The starting design is a 113-residue nanobody (VHH) against a Rap1a immunity protein domain-containing protein from Bradyrhizobium sp. Structures and binding effects alike are evaluated in silico, not measured.

Target sequence, possibly a single domain: MIKSPGIAIIASITMLPGGLPASDANAQALTVEQFQHPKGERDLNYNKSYLEGIRDGLIAYNMSVEDRLFCLGGMPPLLTFEQASDTLLKWARKRKGDAAGLPLGLALLYSLKESFPCKSPPR

Starting design: DVQLVESGGGLVQPGGSLRLSCAASESISSLGLMAWYRQGPGEQRELVAVITRGGTTGYADSVKGRFTISRDNAKNMVYLLMSNLRPEDTAVYYCNRYAGEPWGQGTQVTVSS

Modelled complex:
Amino acid sequence: MIKSPGIAIIASITMLPGGLPASDANAQALTVEQFQHPKGERDLNYNKSYLEGIRDGLIAYNMSVEDRLFCLGGMPPLLTFEQASDTLLKWARKRKGDAAGLPLGLALLYSLKESFPCKSPPR
Amino acid sequence: DVQLVESGGGLVQPGGSLRLSCAASESISSLGLMAWYRQGPGEQRELVAVITRGGTTGYADSVKGRFTISRDNAKNMVYLLMSNLRPEDTAVYYCNRYAGEPWGQGTQVTVSS
Repeated sequence: MIKSPGIAIIASITMLPGGLPASDANAQALTVEQFQHPKGERDLNYNKSYLEGIRDGLIAYNMSVEDRLFCLGGMPPLLTFEQASDTLLKWARKRKGDAAGLPLGLALLYSLKESFPCKSPPR
Repeated sequence: DVQLVESGGGLVQPGGSLRLSCAASESISSLGLMAWYRQGPGEQRELVAVITRGGTTGYADSVKGRFTISRDNAKNMVYLLMSNLRPEDTAVYYCNRYAGEPWGQGTQVTVSS
């Protein structure tokens, strides 16, 4: 019984609709390395949908808690797929392969925390 | 493409309330994370509230405690109940999936005495 909200959201994204039914129980989350090396358009489309699902879960969680994990700043952004992907890939490149085995959701979270740190809250 | 129609805006005095509605052309269950945004005069569009398919909500700090987002998946509706309205809440309000396109025309909310 795993009840971590962030982990549960990520696991749900990787396991459910229209996916690969035969391997759901043993499926691994998409890794940084897999995201970096798509093989053709099918991988690109899958990777985009996967990252968007993770992004949506992180955004919802981050807005639901008092102590935000990252802060998208006074200029609002929408965190588009392109911005999320770029943020993650720049972060991974700095790590020179050390992040390759990380689940994409953790990598996205860490990259957002580094790129969009929360400042001291105003009074 | 999903079509989203916002309604329920209007002119209201400070401290007043309004309920915005968003009608979707497709099932919002399949759209996932739904959101309300607003764009004030001369400002960029900002995220106001989000709601997951399962009903978990999140709010921008400026509206927390005053605004309530809800969804009715059976009716393909998303709502924003705005209470204790302030002049700085004046904006065009838009409904969409998170980071989605295209945008509807929005609904104008004006808070003025």

Numbering is sequential along each chain, with no antibody scheme applied. The nanobody sits across a helical surface and neighboring loops. On the helical side, binder L33 lies against target D56 and I59, binder V50 against A60 and M63, and binder L47 against M63. Binder Y59 hydrogen-bonds through its backbone to target M63 and R68, and that arginine forms a salt bridge with binder D61 while lying near the like-charged binder K64. Along the loops, framework residues Y37 and Q44 meet target L78 and M75, respectively. In CDR3, Y98 rests on target R55 and I59 and hydrogen-bonds to the backbone of L79.

Each variant is built on and compared with the reference, the best design so far.

## Variant 1: G58->I

The G58->I variant is predicted to be a far weaker binder than the reference. Binder G58, in CDR2, only grazes target M63 and S64. With isoleucine there, the model finds no reliable placement for the nanobody. A branched side chain may not fit so near the helix, or the backbone may need glycine's flexibility.

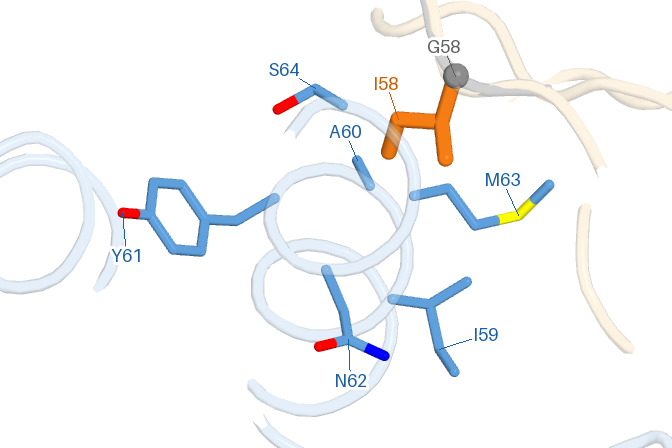
G58->I laid onto the earlier pose near target A60, M63 and S64, with the old side chain gray, the new one orange and target residues blue. Each close-up shows one of several predicted models, with close polar atoms joined by dashes; the text counts only contacts that most of the models share.

## Variant 2: G58->L

For binding to the target, G58->L is predicted to be very harmful. Glycine's light contact with target M63 and S64 again gives way to an uncertain pose. Leucine branches farther from the backbone than isoleucine, so the branch point alone is unlikely to be the problem. The starting design remains the reference.

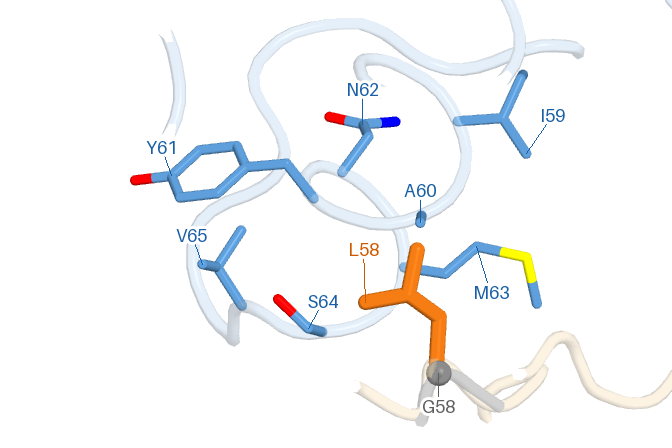
G58->L laid onto the earlier pose, beside target residues I59 through V65.

## Variant 3: Y59->H

In the model, the Y59->H variant associates with the target more readily than the reference. The CDR2 tyrosine makes backbone hydrogen bonds to target M63 and R68, whereas histidine only brushes M63. Elsewhere, binder Y37 gains contact with target P76, and binder K64 gains a hydrogen bond to the backbone of target M63. The smaller ring may help indirectly by letting the framework settle differently. H59 is carried forward.

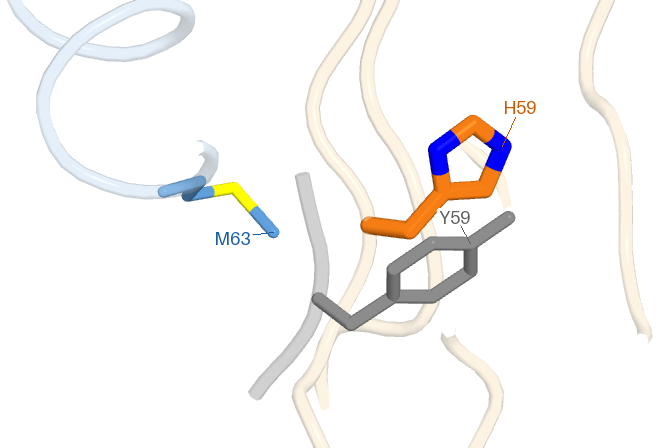
Close-up of Y59->H with target M63.

## Variant 4: T56->M

The T56->M variant is a stronger predicted binder than the reference. Threonine at this CDR2 position hardly reaches target A60, while methionine lies against both G57 and A60. These small residues leave a shallow patch on the target helix, which a long, flexible, nonpolar side chain plausibly covers well. The reference now carries T56->M/Y59->H.

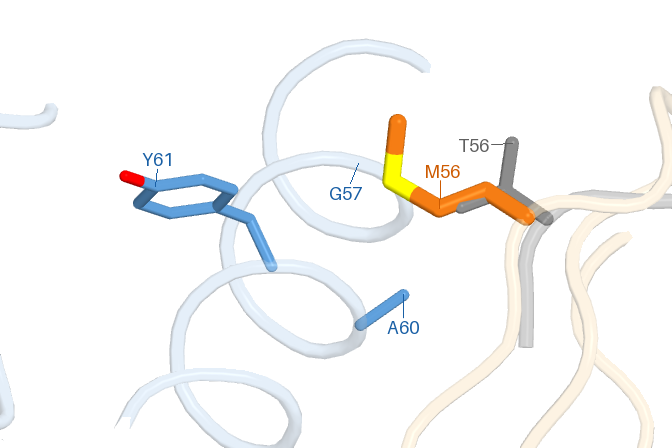
Close-up of T56->M with target G57, A60 and Y61.

## Variant 5: L33->I

For modelled binding, L33->I is a large setback. In CDR1, leucine nestles against target D56 and I59 and makes a backbone hydrogen bond to D56. The isoleucine variant has no dependable pose. Because the two side chains share size and hydrophobicity, shape is the likely issue, with isoleucine branching right beside the backbone. L33 stays.

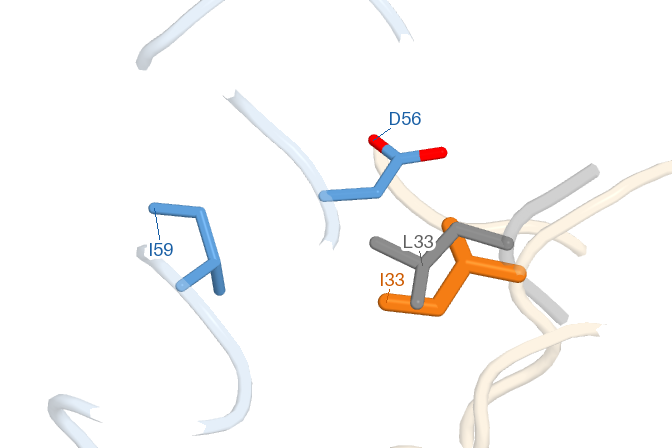
Close-up of L33->I with target D56 and I59.

## Variant 6: A99->L

The A99->L variant is expected to associate far less readily than the reference. This CDR3 position contacts target L78 with either side chain, but other packing disappears: binder T52 with target D56, binder M56 with target G57, and binder Y98 with target L79. Leucine finds no new partner and may nudge the binder's loops out of position. The mutation is dropped.

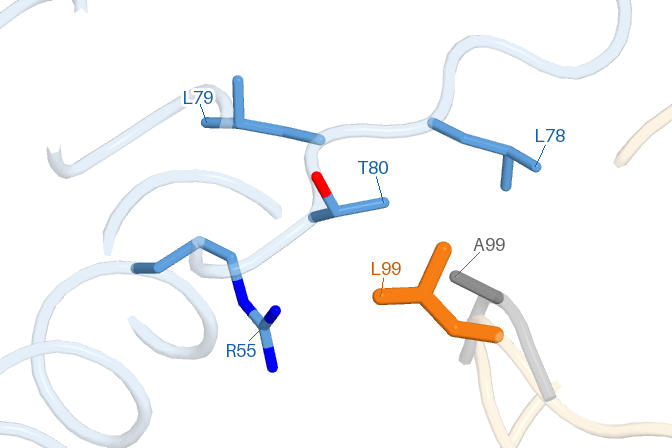
Close-up of A99->L with target R55, L78, L79 and T80.

## Variant 7: G54->A

The G54->A variant is about the same as the reference in predicted binding. Neither residue at this CDR2 position keeps a steady contact with the target, so the added methyl group appears to be tolerated without contributing. The reference keeps G54.

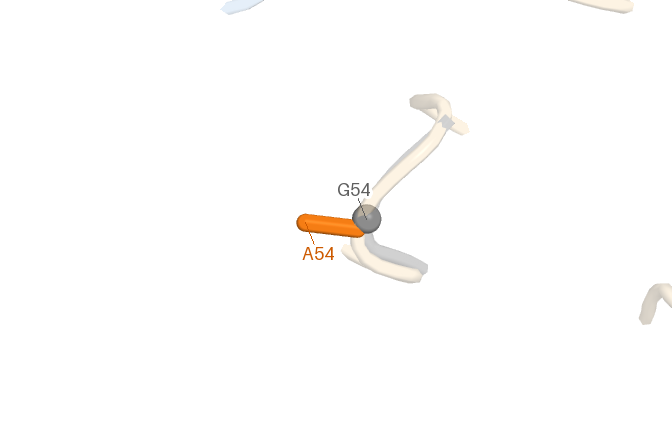
Close-up of G54->A, with no target residue near enough to draw.

## Variant 8: Y98->F

For binding to the target, Y98->F is computed to be strongly detrimental. In the reference, this CDR3 tyrosine touches target R55, I59, L78 and L79 and hydrogen-bonds to the L79 backbone. Phenylalanine contacts only target I59 and P77. Binder W103 picks up target P76, while binder Q44 loses target M75. The mutation removes only the hydroxyl, suggesting that its hydrogen bond holds the ring in place. Y98 stays.

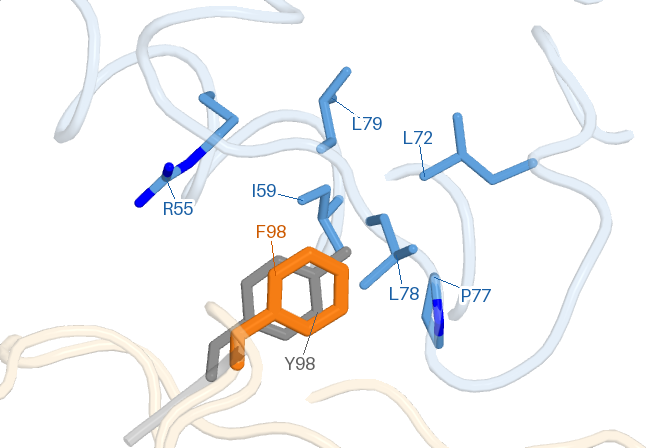
Close-up of Y98->F with target R55, I59, P77, L78 and L79.

## Variant 9: T57->F

The T57->F variant is modelled as associating less readily than the reference. The CDR2 threonine skims target A60 and S64, and phenylalanine, despite its size, skims only S64. Binder T52 and M56 lose their respective contacts with target D56 and G57, and binder K64 loses its hydrogen bond to target M63. Threonine may help shape CDR2 for its neighbors, and it is retained.

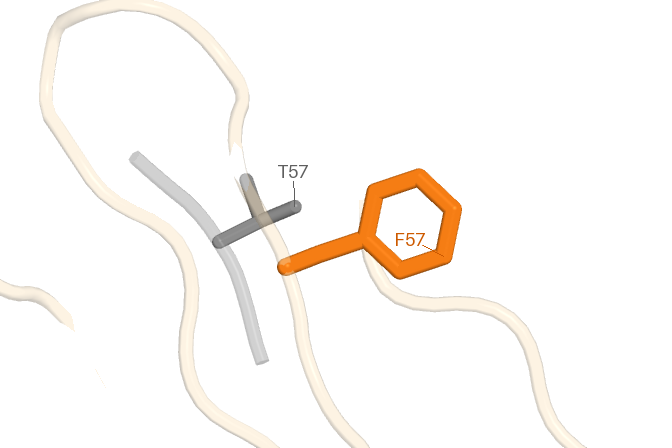
Close-up of T57->F, with no target residue near enough to draw.

## Variant 10: Y98->M

The Y98->M variant is a much weaker predicted binder than the reference. Of tyrosine's partners, methionine keeps only target I59, and the hydrogen bond to L79 is gone. Binder L33 also loses target I59, and binder A99 loses target L78. A flexible hydrophobic chain apparently cannot replace a ring with a polar tip. The reference is unchanged.

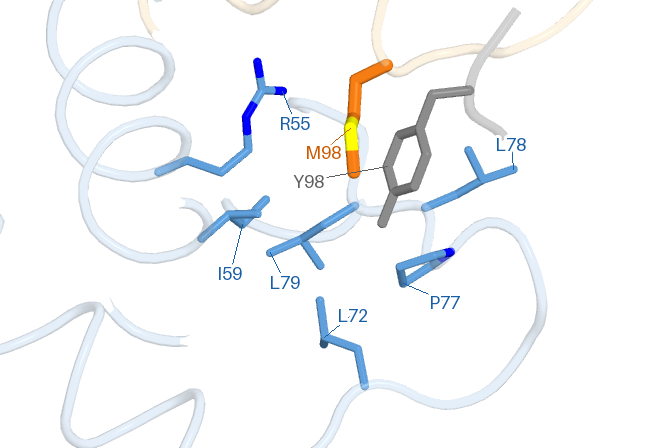
Close-up of Y98->M with target R55, I59, P77, L78 and L79.

## Variant 11: G58->D

For predicted binding, G58->D is very damaging. Where glycine lightly touches target A60, M63 and S64, aspartate contacts M63 and P76 and forms a salt bridge with R68, but the pose shifts. Binder L47 trades target M63 for P76 and L78, binder V50 trades target A60 for P76, and binder Q44 leaves target M75. The new salt bridge seems a poor exchange for the original fit on the helix. G58 stays.

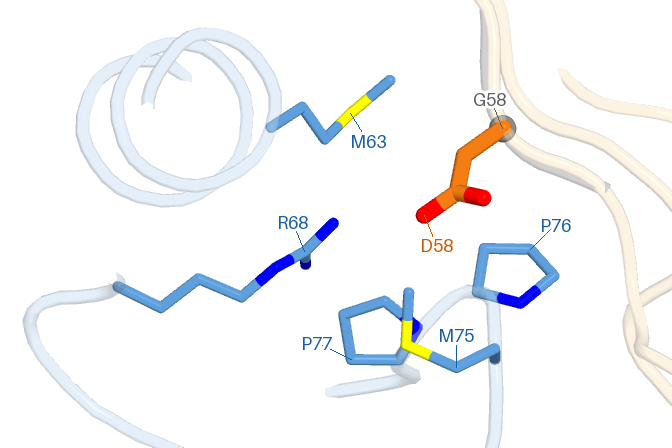
G58->D with the old binder laid onto the new pose, near target M63, R68, M75, P76 and P77.

## Variant 12: T57->N

The T57->N variant is predicted to associate less readily than the reference. Asparagine keeps a faint contact with target S64 but not A60. Binder Q44, T52 and M56 lose their packing with target M75, D56 and G57, respectively. Aromatic and polar replacements both disturb the same CDR2 neighbors, which suggests that threonine's compact, beta-branched shape supports the local backbone. T57 stays.

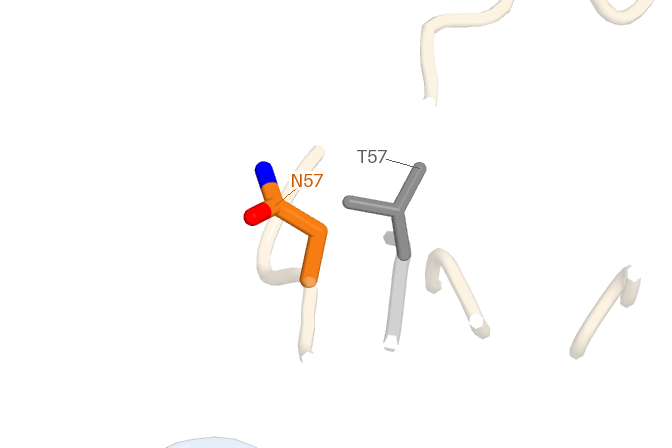
Close-up of T57->N, with no target residue near enough to draw.

## Variant 13: A99->E

The A99->E variant is computed to be a stronger binder than the reference. Alanine contacts target L78, whereas glutamate forms a salt bridge with target R55, rests against T80 and hydrogen-bonds to the backbone of F81. A carboxylate suits a site offering both an arginine and a backbone amide, and these gains appear to outweigh the nearby negative charge of target E52. E99 joins M56 and H59 in the reference.

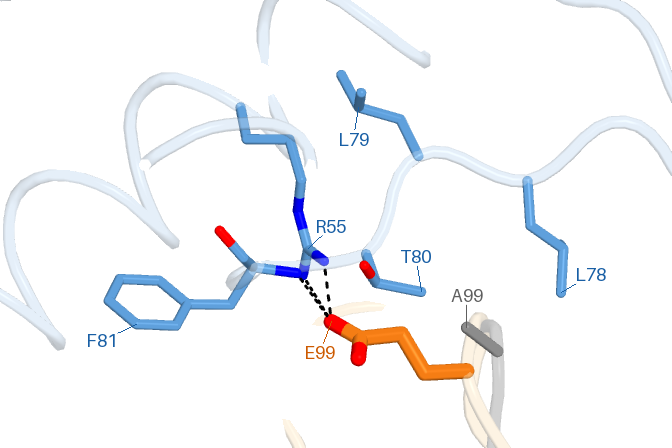
Close-up of A99->E with target R55, L78, L79, T80 and F81.

## Variant 14: E99->Q

For binding to the target, E99->Q is predicted to be harmful. Glutamine keeps the contact with target T80 but loses the R55 salt bridge and the F81 hydrogen bond. It is nearly the same size as glutamate, so the charged group probably supplies the advantage, even allowing for repulsion from target E52. E99 is retained.

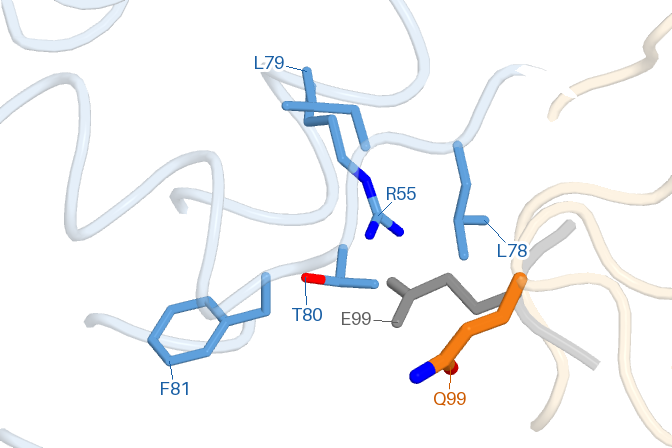
Close-up of E99->Q with target R55, L78, L79, T80 and F81.

## Variant 15: Y98->L

In the model, the Y98->L variant associates far less readily than the reference. Tyrosine lies against target I59, L78 and L79 and hydrogen-bonds to the L79 backbone, while leucine reaches only target R55. Like phenylalanine and methionine, it lacks the hydroxyl that seems to tie CDR3 to the target loop. Y98 stays.

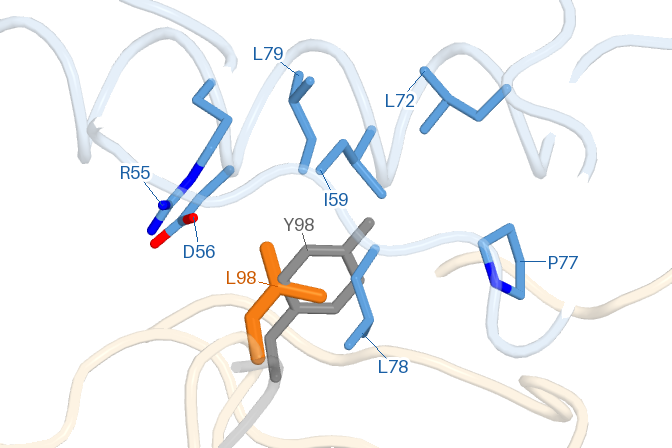
Close-up of Y98->L with target R55, D56, I59, L78 and L79.

## Variant 16: G58->H

The G58->H variant is expected to be a far weaker binder than the reference. Glycine sits at the edge of contact with target A60, M63 and S64, and histidine yields no trustworthy pose from which to read contacts. Aliphatic, acidic and aromatic replacements all fare badly, consistent with a need for glycine's small size or backbone freedom. G58 stays.

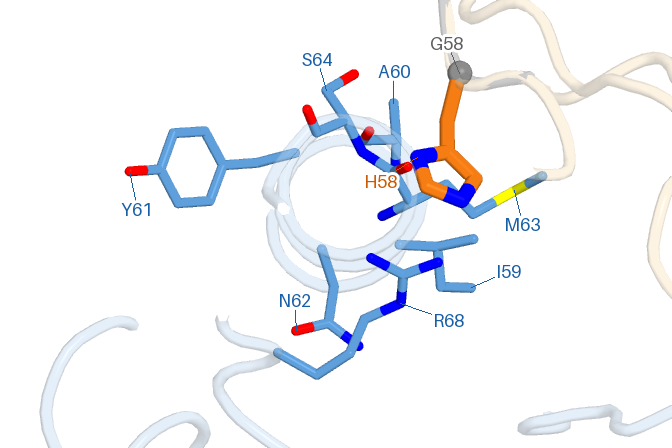
G58->H laid onto the earlier pose, near target A60, M63, S64 and R68.

## The resulting design

The best design carries T56->M/Y59->H/A99->E. It is predicted to bind far better than the starting design, and its interface is modelled with confidence.

Final sequence: DVQLVESGGGLVQPGGSLRLSCAASESISSLGLMAWYRQGPGEQRELVAVITRGGMTGHADSVKGRFTISRDNAKNMVYLLMSNLRPEDTAVYYCNRYEGEPWGQGTQVTVSS

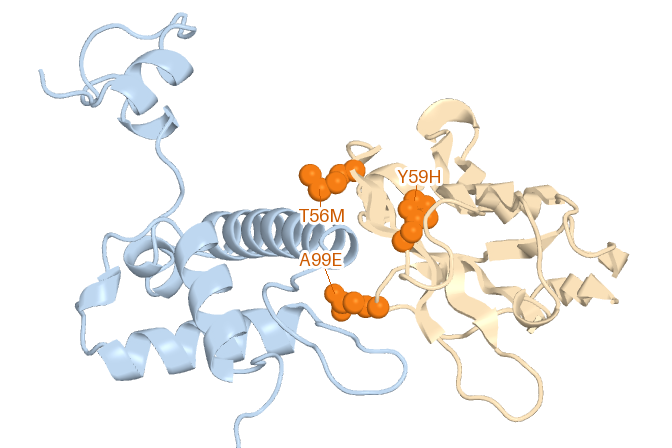
The whole final complex, with the target pale blue, the binder pale orange and side chains that differ from the start as orange spheres.

## What this target wants

The predictions favor nonpolar cover along the target helix: binder L33 on D56 and I59, binder V50 on A60 and M63, binder L47 on M63, and a long side chain such as methionine at binder position 56 over G57 and A60. Framework Y37 and Q44 hold the target loop around M75 to L78, and binder D61 pairs with target R68. Histidine is favored over tyrosine at binder position 59, apparently through contacts gained elsewhere.

In CDR3, the predictions favor tyrosine at 98, combining ring packing with a hydrogen bond to the target L79 backbone, and glutamate at 99, engaging target R55 and the F81 backbone.

They argue against replacing binder Y98 with a purely hydrophobic residue, putting leucine or glutamine in place of E99, or swapping L33 for isoleucine. They also favor leaving binder T57 and especially G58 alone: both touch the target only lightly, yet every replacement tried weakens predicted binding.